Designing a nanobody against Maeo_0138

The target is Maeo_0138, a protein from the archaeon Methanococcus aeolicus. Its site spans strands, loops and neighbouring helices, with hydrophobic patches set among charged side chains.

Target sequence: MEKLSFEEGKFAVKFARINIECYLSGVHYVVDDLPPIFKKPRGVFTTLYTYPKRNLRGCIGIPEPVMPLIDALKEASISASVDDPRFPPVGRMELRDITIEISILTPPKLVEANSPADYLEKIKVGRDGLIIEYGTYRGLLLPQVPIEHNWDIGEYLANLCLKAGLPVDTWIKKKVNIYSFESQIFKELSPNGKIVEEK

Starting nanobody, 120 residues: QVQLVESGGGLVQAGGSLRLSCAASGSISSRHFMGWYRQAPGKQRELVAAISSLGSTNYGDFVKGRFTISRGNAKNTVYLQMNSLSVEDTAVYYCAALDMVTPDGGRSYWGQGTQVTVSS

Predicted complex (target, then binder):
Amino acid sequence: MEKLSFEEGKFAVKFARINIECYLSGVHYVVDDLPPIFKKPRGVFTTLYTYPKRNLRGCIGIPEPVMPLIDALKEASISASVDDPRFPPVGRMELRDITIEISILTPPKLVEANSPADYLEKIKVGRDGLIIEYGTYRGLLLPQVPIEHNWDIGEYLANLCLKAGLPVDTWIKKKVNIYSFESQIFKELSPNGKIVEEK
Amino acid sequence: QVQLVESGGGLVQAGGSLRLSCAASGSISSRHFMGWYRQAPGKQRELVAAISSLGSTNYGDFVKGRFTISRGNAKNTVYLQMNSLSVEDTAVYYCAALDMVTPDGGRSYWGQGTQVTVSS
């Protein structure tokens, strides 16, 4: 499993802050010394919270590993700051009262299954995010979703099918592909302050 | 539901050009990332080109200026202009549309693919 080190996670959070600052100021940010893992395709979320009240201020992500992590992070960080339809755009001075949290998704891996029962054994609710693929149907749920809804594994898989636009029992009745991944969370404790990895 | 239909694939001689098109049916938000991916037999699906809702483009390392992604005026169509094709470009090319989403996950839309075959 390809996980970021703490130093790589710290780089991601610092990059996101500078990238947002530059964007809000109309300046381009160029990074010359990019850690190699950032050139690999990854899903990512950027979450912004107010400080010190910790109210959600924006949260946008690109969950599929469809572009290099650095490019996905550039887009997610900007979009979370100015393009989350639930909130007005973040102001330049406002960023001083915001903490940044970066969620980085591990590369999806195929869950090897000879029967539907193998999924029940191999998937861990609360740790595993899932992608289902059947023909052109594809859907994704993040690891926290089944915890938030108090789903067991059967409910998780049924809702994964529904997310893909599939009948809820497709994972039982059809030969599907299911991929698992995990999320690493790196966050500022205060604006532009100490960065930690959350567990 | 959104359906993506690719067109423009086929057989072309090395050094030649092709233009792929992808049309989305249904509701496509201007916030979708759209892109082209390819998969050769026995290989992993890899990024060819992507274009964000803001018009930023990203290309796979192997593209190196030979291909250009663009988005149609209605934003529900993307194109891939492929120039200086080589035998290594032979693959099934897929169109994809990905929502930018909140943490409860998202749905991506993928086309059936169009075959590109480059003969030497």
């Amino acid at each position: 499993m390809e996980k970021l080190s703490f130093e790589e996670g710290k780089f991601a959070v610092k990059f996101a802050r500078i990238n947002i600052e530059c964007y809000l100021s109309g300046v381009h940010y160029v990074v010359d010394d990019l850690p190699p893992i950032f050139k690999k395709p990854r899903g990512v979320f950027t979450t912004l919270y107010t400080y010190p009240k910790r109210n959600l201020r924006g949260c946008i992500g690109i969950p599929e590993p469809v572009m290099p992590l650095i490019d996905a992070l550039k887009e997610a960080s900007i979009s979370a700051s100015v393009d989350d339809p639930r909130f007005p755009p973040v102001g330049r001075m406002e960023l001083r009262d915001i903490t940044i949290e970066i969620s980085i998704l591990t590369p999806p891996k195929l869950v090897e299954a000879n029967s539907p029962a193998d999924y029940l054994e191999k998937i861990k609710v609360g740790r595993d995010g899932l992608i289902i693929e059947y023909g052109t149907y594809r859907g994704l749920l993040l690891p926290q979703v089944p915890i938030e809804h108090n789903w067991d594994i059967g409910e998780y898989l049924a809702n994964l099918c529904l997310k893909a636009g599939l009948p809820v029992d497709t994972w039982i009745k059809k030969k599907v592909n299911i991929y698992s991944f995990e999320s690493q969370i790196f966050k500022e404790l205060s604006p532009n302050g100490k960065i930690v990895e959350e567990k | 539901q959104v359906q993506l239909v690719e067109s423009g694939g086929g057989l072309v001689q090395a050094g030649g050009s092709l233009r792929l098109s992808c049309a989305a049916s249904g509701s496509i938000s201007s916030r979708h990332f759209m892109g082209w991916y390819r998969q050769a037999p026995g290989k992993q699906r890899e990024l060819v080109a992507a274009i964000s809702s803001l018009g930023s483009t990203n290309y796979g390392d192997f593209v190196k200026g030979r291909f250009t992604i663009s988005r149609g005026n209605a934003k529900n169509t993307v194109y891939l202009q492929m120039n200086s094709l080589s035998v290594e470009d032979t693959a099934v090319y897929y169109c994809a549309a990905l929502d930018m989403v909140t943490p409860d996950g998202g749905r991506s839309y993928w086309g059936q693919g169009t075959q590109v075959t480059v003969s030497s």

Numbering runs sequentially along each chain and follows no antibody scheme. All structures and effects on binding here are computed predictions, not measurements. Each trial edits the parent, meaning the best binder so far.

1. With valine 101 to serine and proline 103 to tyrosine, both in CDR3, does the binder attach better? Result: No, it is predicted to attach about as before, and the parent stays. The parent's Val101 rests against target Phe45 and Pro63 and makes a backbone hydrogen bond to target Gly61, while its Pro103 meets target Cys59. The variant cannot be placed reliably, so its contacts are unknown.

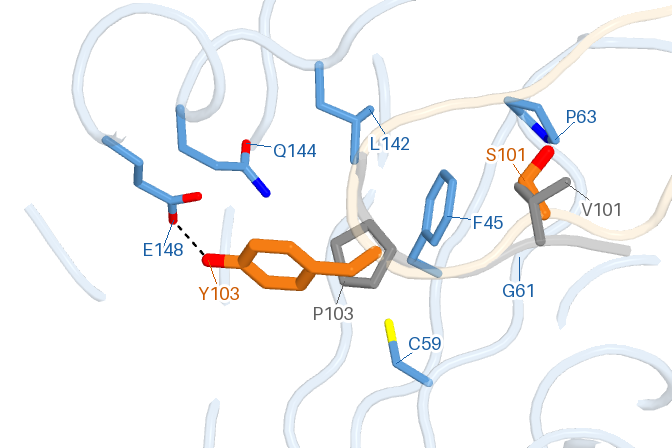
Valine 101 to serine and proline 103 to tyrosine near target Phe45, Cys59 and Pro63, with old side chains gray, new ones orange and target residues blue. In every panel, a dashed line is a polar contact in that particular model; only those that persist from model to model count as bonds in the text.

2. With arginine 31 to aspartate in CDR1 and proline 103 to valine, would binding remain the same? Result: No, it is predicted to decrease, so neither edit is kept. Binder Arg31 lies against target Asp83 and Pro85. An aspartate might be repelled by that acidic neighbour, but the new pose is uncertain and either edit could be responsible.

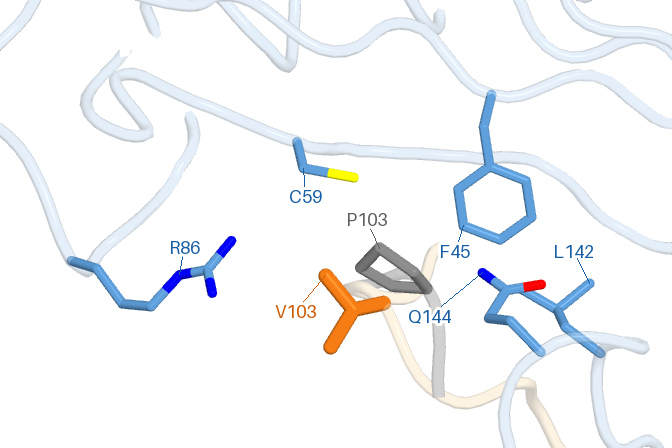
Proline 103 to valine near target Phe45, Cys59 and Arg86.

3. Is the variant with phenylalanine 33 to alanine in CDR1 and valine 101 to threonine likely to gain or lose affinity? Result: It is predicted to lose affinity, and the parent stays. Binder Phe33 covers target Ile62, Met67 and Glu75, a surface alanine is probably too small to span. No dependable pose supports this, and the edits are not separated.

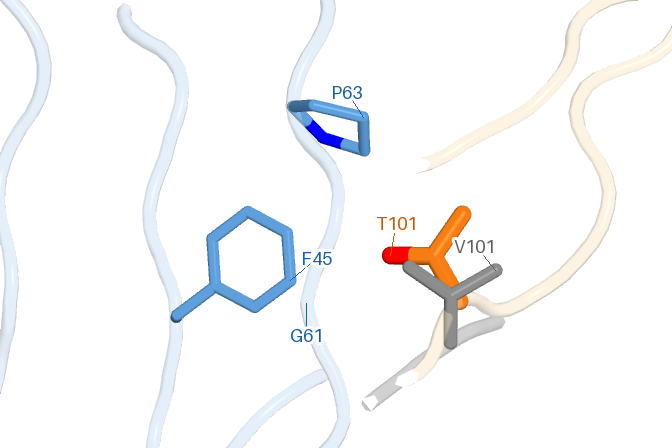
Valine 101 to threonine near target Phe45, Gly61 and Pro63.

4. With leucine 98 to valine and aspartate 104 to phenylalanine, both in CDR3, is binding stronger or weaker? Result: Weaker, as modelled, and both are dropped. Binder Leu98 contacts target Glu64 and Val66, while binder Asp104 only grazes a patch including target Leu142 and Lys163. Shorter reach or lost charge could matter, though the variant's placement is unresolved.

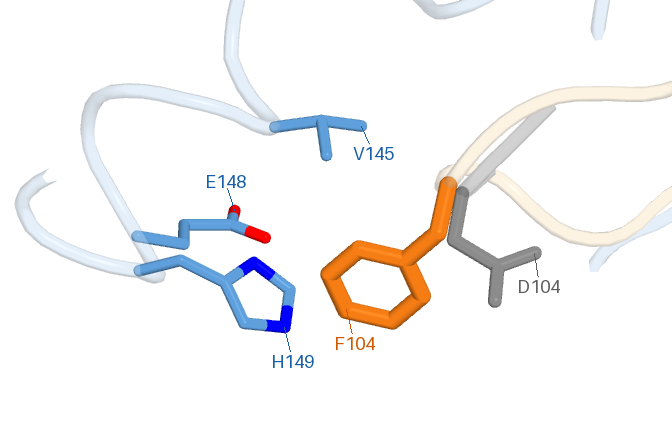
Aspartate 104 to phenylalanine near target Val145, Glu148 and His149.

5. With valine 101 to threonine and proline 103 to arginine, does the binder lose or gain affinity? Result: Neither is predicted, so the parent stays. Threonine resembles valine in shape and might still fit beside target Phe45 and Pro63. Without a reliable pose, it is unclear why arginine can replace the proline next to target Cys59.

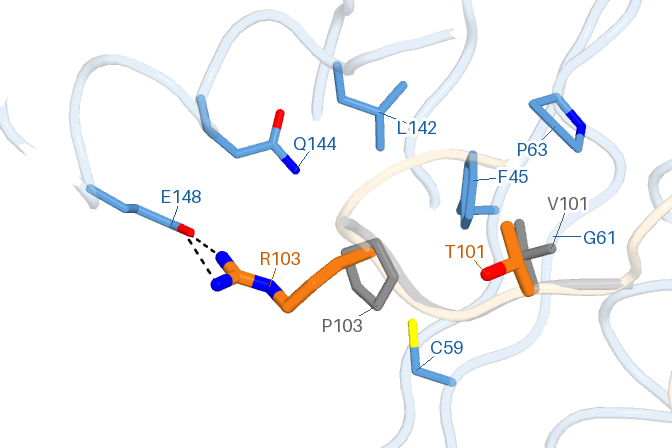
Valine 101 to threonine and proline 103 to arginine near target Phe45, Cys59 and Glu148.

6. With aspartate 104 to isoleucine, is binding tightened or loosened? Result: Loosened, by the look of the prediction, so aspartate stays. Although binder Asp104 makes only glancing contact, target Lys163 is nearby and may favor a negative charge over a hydrocarbon. This is an inference, as the variant has no settled pose.

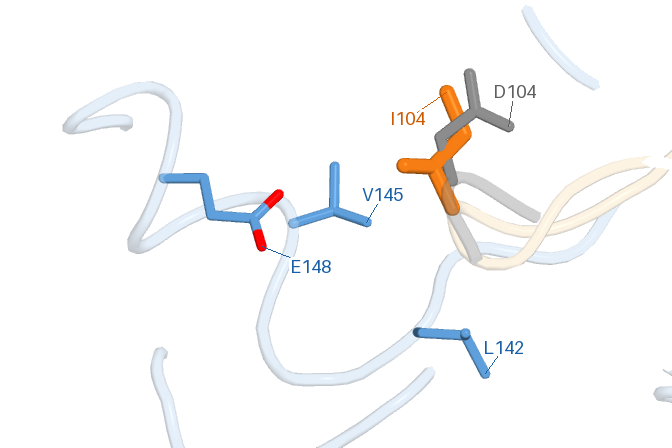
Aspartate 104 to isoleucine near target Leu142, Val145 and Glu148.

7. After leucine 98 to phenylalanine, does the binder attach better? Result: Yes, it is predicted to attach better, and it becomes the parent. Leucine touched target Glu64 and Val66, whereas the ring rests on Val66 alone. Elsewhere, binder Ser56 gains a hydrogen bond to target Glu75, and binder Trp110 leaves target Arg138. The broader ring may cover the hydrophobic valine more effectively.

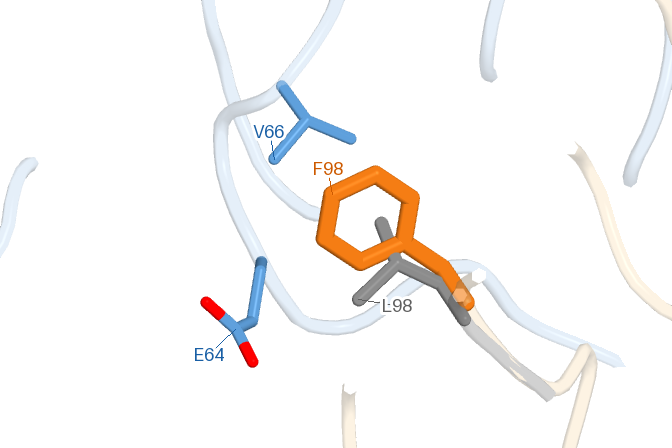
Leucine 98 to phenylalanine near target Glu64 and Val66.

8. With methionine 100 to phenylalanine in CDR3 and valine 101 to threonine, would binding remain the same? Result: Yes, roughly, in the prediction, and the parent stays. Binder Met100 lay against target Ile60, Ile62, Glu75 and Ser79. The phenylalanine instead meets target Phe45, Pro63 and Leu140 and takes over the backbone bond to Gly61, while the backbone of binder Thr101 bonds to target Arg86. The loop seems to trade contacts without net benefit.

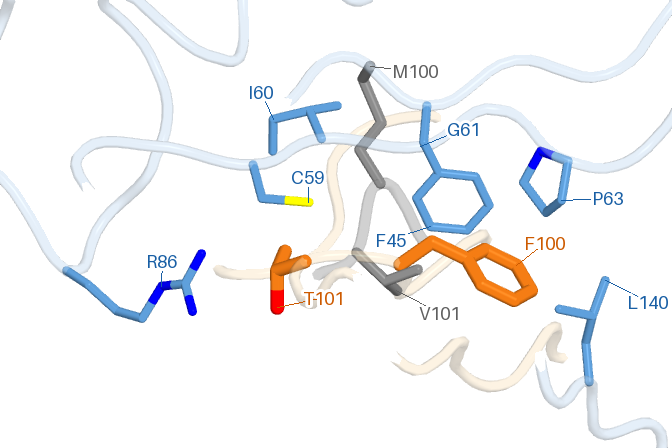
Methionine 100 to phenylalanine and valine 101 to threonine near target Phe45, Gly61 and Arg86.

9. With phenylalanine 33 to tyrosine and, in CDR3, aspartate 99 to arginine, is a gain or loss of affinity likely? Result: A slight gain is predicted, and both edits carry forward. Binder Tyr33 keeps contact with target Met67 and hydrogen-bonds to target Glu75, which loses its bonds to binder Ser52 and Ser56. Binder position 99 only brushes the target before and after. Salt bridges form from binder Arg31 to target Asp83 and from binder Arg45 to target Glu133, though Arg45 also nears the like-charged target Arg138. These trade-offs may explain the small margin.

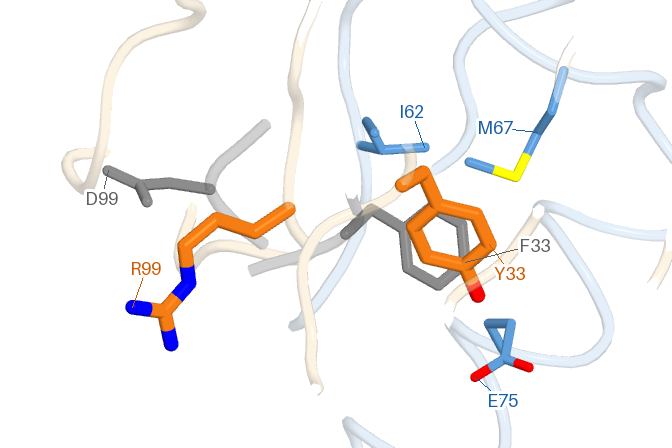
Phenylalanine 33 to tyrosine and aspartate 99 to arginine, with target Ile62, Met67 and Glu75.

10. With valine 101 to threonine and threonine 102 to asparagine in CDR3, is binding stronger or weaker? Result: Neither; it is computed to be about equal, and the parent stays. The pose shifts, and binder residue 101 swaps its backbone bond with target Gly61 for one with Arg86. Binder residue 102, formerly against target Ile60 and Arg86, keeps only faint contacts.

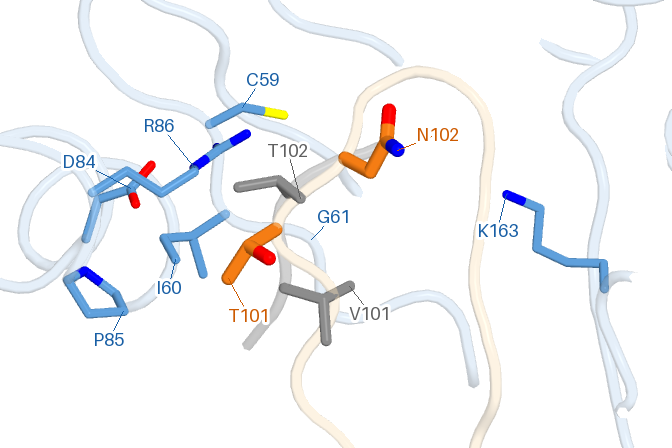
Valine 101 to threonine and threonine 102 to asparagine near target Ile60, Gly61 and Arg86.

11. With methionine 100 to lysine and valine 101 to phenylalanine, does the binder lose or gain affinity? Result: It loses predicted affinity, and both are dropped. The parent's Met100 occupies a largely hydrophobic pocket that includes target Ile60, Ile62, Met67, Ala72 and Ala76. Burying a charge there could be costly, but the pose is uncertain and the bulky phenylalanine may contribute.

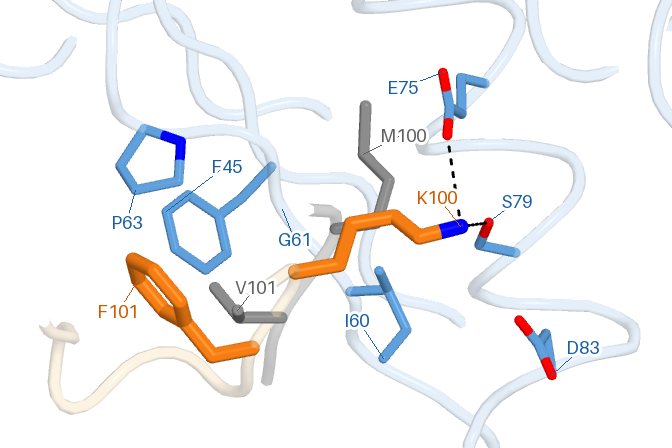
Methionine 100 to lysine and valine 101 to phenylalanine near target Phe45, Ile60 and Glu75.

12. With methionine 100 to asparagine, is binding tightened or loosened? Result: Loosened, as modelled, so methionine stays. No trustworthy pose emerges, but this lone edit isolates the position. A short, polar amide probably cannot fill the pocket as the flexible, nonpolar methionine does.

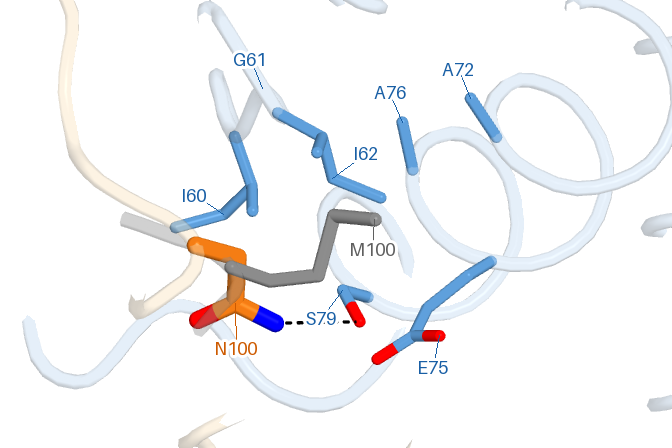
Methionine 100 to asparagine near target Ile60, Ile62, Ala72 and Ala76.

13. After glycine 106 to aspartate and arginine 107 to tryptophan in CDR3, does the binder attach better? Result: Yes, better attachment is predicted, and this becomes the parent. Binder Arg107 hydrogen-bonded to the backbone of target Ala164; tryptophan instead spreads over target Pro63, Glu64, Ile131, Arg138 and Leu140. Binder Gly106 skimmed target Lys163, and the aspartate finds no steady partner. The ring's coverage plausibly outweighs the loss of contact between binder Tyr37 and target Val66, though the edits are tested together.

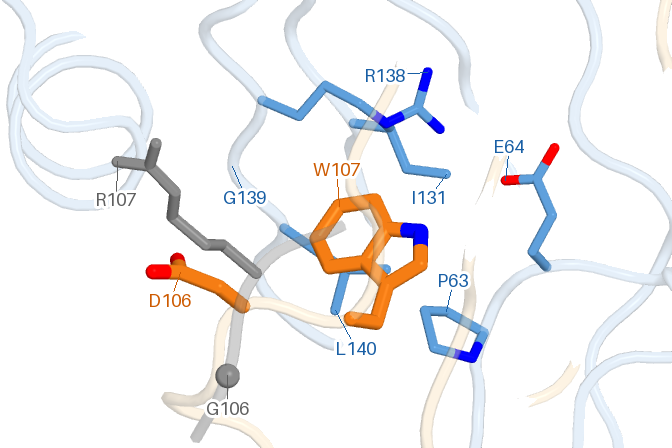
Glycine 106 to aspartate and arginine 107 to tryptophan, the old binder overlaid on the new pose, with target Pro63, Ile131 and Leu140.

14. With proline 103 to aspartate and serine 108 to tyrosine in CDR3, would binding remain the same? Result: No, a large decrease is predicted, and the parent stays. Binder Pro103 sits on target Phe45 and Cys59, while binder Ser108 hardly reaches target Arg138. Charge on a nonpolar patch or crowding by tyrosine could be at fault, but no reliable pose distinguishes them.

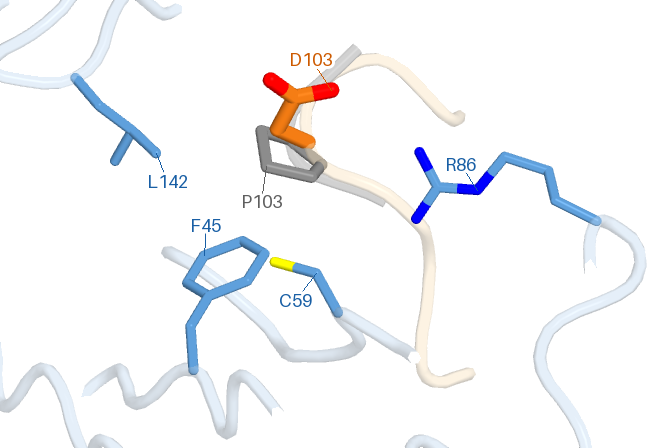
Proline 103 to aspartate near target Phe45, Cys59 and Arg86.

15. Is the tryptophan 107 to methionine variant likely to gain or lose affinity? Result: It is expected to lose affinity, so tryptophan stays. Methionine gives up the ring's broad footprint and merely grazes target Arg138. Binder Tyr37 regains target Val66, apparently without making up the difference, which suggests that the large ring matters.

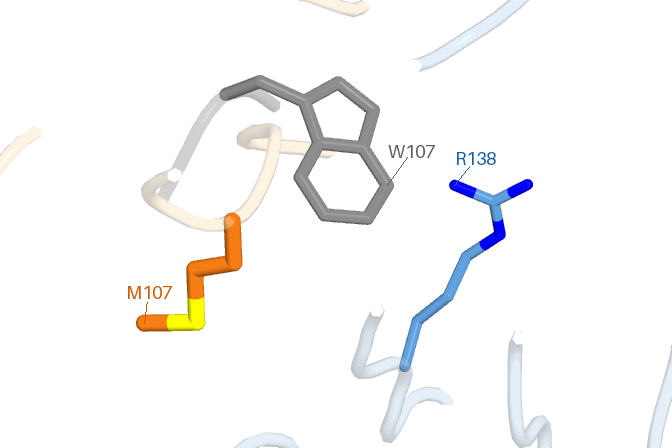
Tryptophan 107 to methionine, the old binder overlaid on the new pose, with target Arg138.

16. With valine 101 to threonine and threonine 102 to asparagine on the present parent, does the binder lose or gain affinity? Result: It gains predicted affinity, and both edits are kept. Binder residue 101 retains its backbone bond to target Gly61, and binder residue 102 stays against target Arg86. In the binder's framework, Gln44 picks up target Leu110. The local contacts do not explain the gain, but the contrast with trial 10 suggests that the surrounding loop matters.

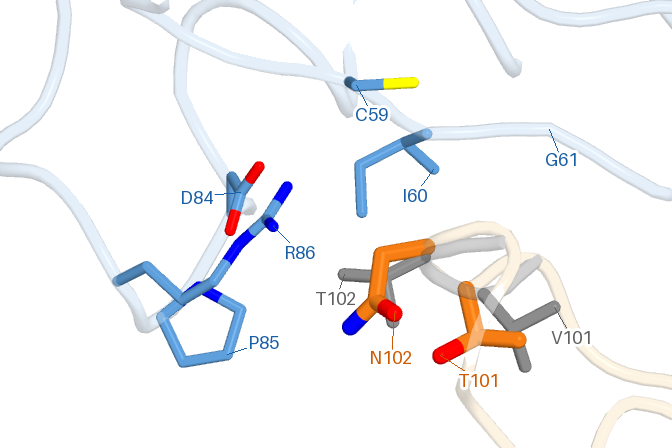
Valine 101 to threonine and threonine 102 to asparagine near target Gly61, Pro85 and Arg86.

17. With tyrosine 33 to isoleucine and tryptophan 107 to tyrosine, is binding tightened or loosened? Result: Seemingly neither, as modelled, and the parent stays. In a shifted pose, binder Ile33 lacks the bond to target Glu75 but contacts target Ile62, Val66 and Met67. Binder Tyr107 keeps target Pro63, Gly139 and Leu140, loses Ile131 and hydrogen-bonds to Arg138. Gains and losses appear to balance.

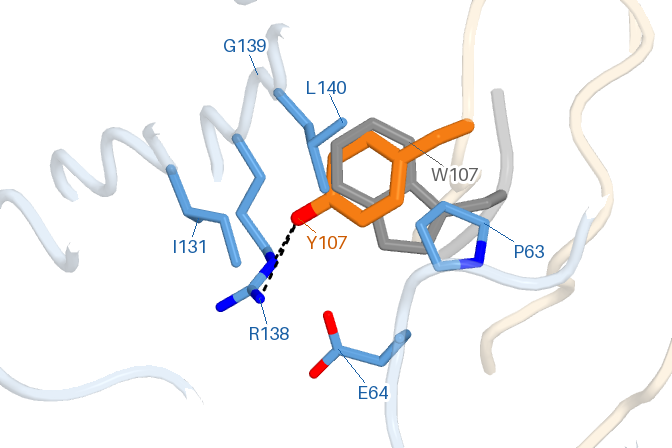
Tryptophan 107 to tyrosine near target Pro63, Arg138 and Leu140.

The best design comes from trial 16 and is predicted to bind far better than the start, with moderate confidence in its modelled interface. It carries the new residues Tyr33, Phe98, Arg99, Thr101, Asn102, Asp106 and Trp107.

Final sequence: QVQLVESGGGLVQAGGSLRLSCAASGSISSRHYMGWYRQAPGKQRELVAAISSLGSTNYGDFVKGRFTISRGNAKNTVYLQMNSLSVEDTAVYYCAAFRMTNPDGDWSYWGQGTQVTVSS

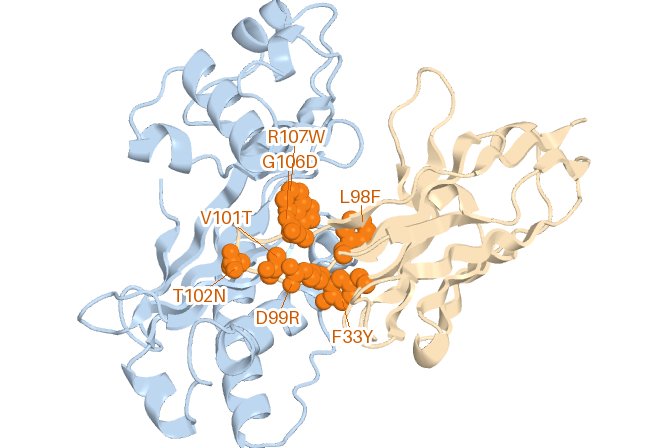
The whole final complex, with the target pale blue, the binder pale orange and side chains that differ from the start as orange spheres.

Against this target, the predictions favor a CDR3 with substantial hydrophobic side chains: phenylalanine at 98 over target Val66, methionine at 100 among target Ile62, Ala72 and Ala76, and a large aromatic at 107 across target Pro63 and Leu140. Polar contacts surround them. Binder Tyr33 bonds to target Glu75, the backbone of binder residue 101 pairs with target Gly61, and binder Asp104 and Arg45 form salt bridges with target Lys163 and Glu133, respectively.

Single edits argue against a short polar residue at binder position 100, a hydrophobic replacement at 104, and methionine in place of the ring at 107. Paired edits warn less firmly against alanine at 33, valine at 98 and aspartate at 103. The predictions also favor revisiting neutral edits once the nearby loop has changed.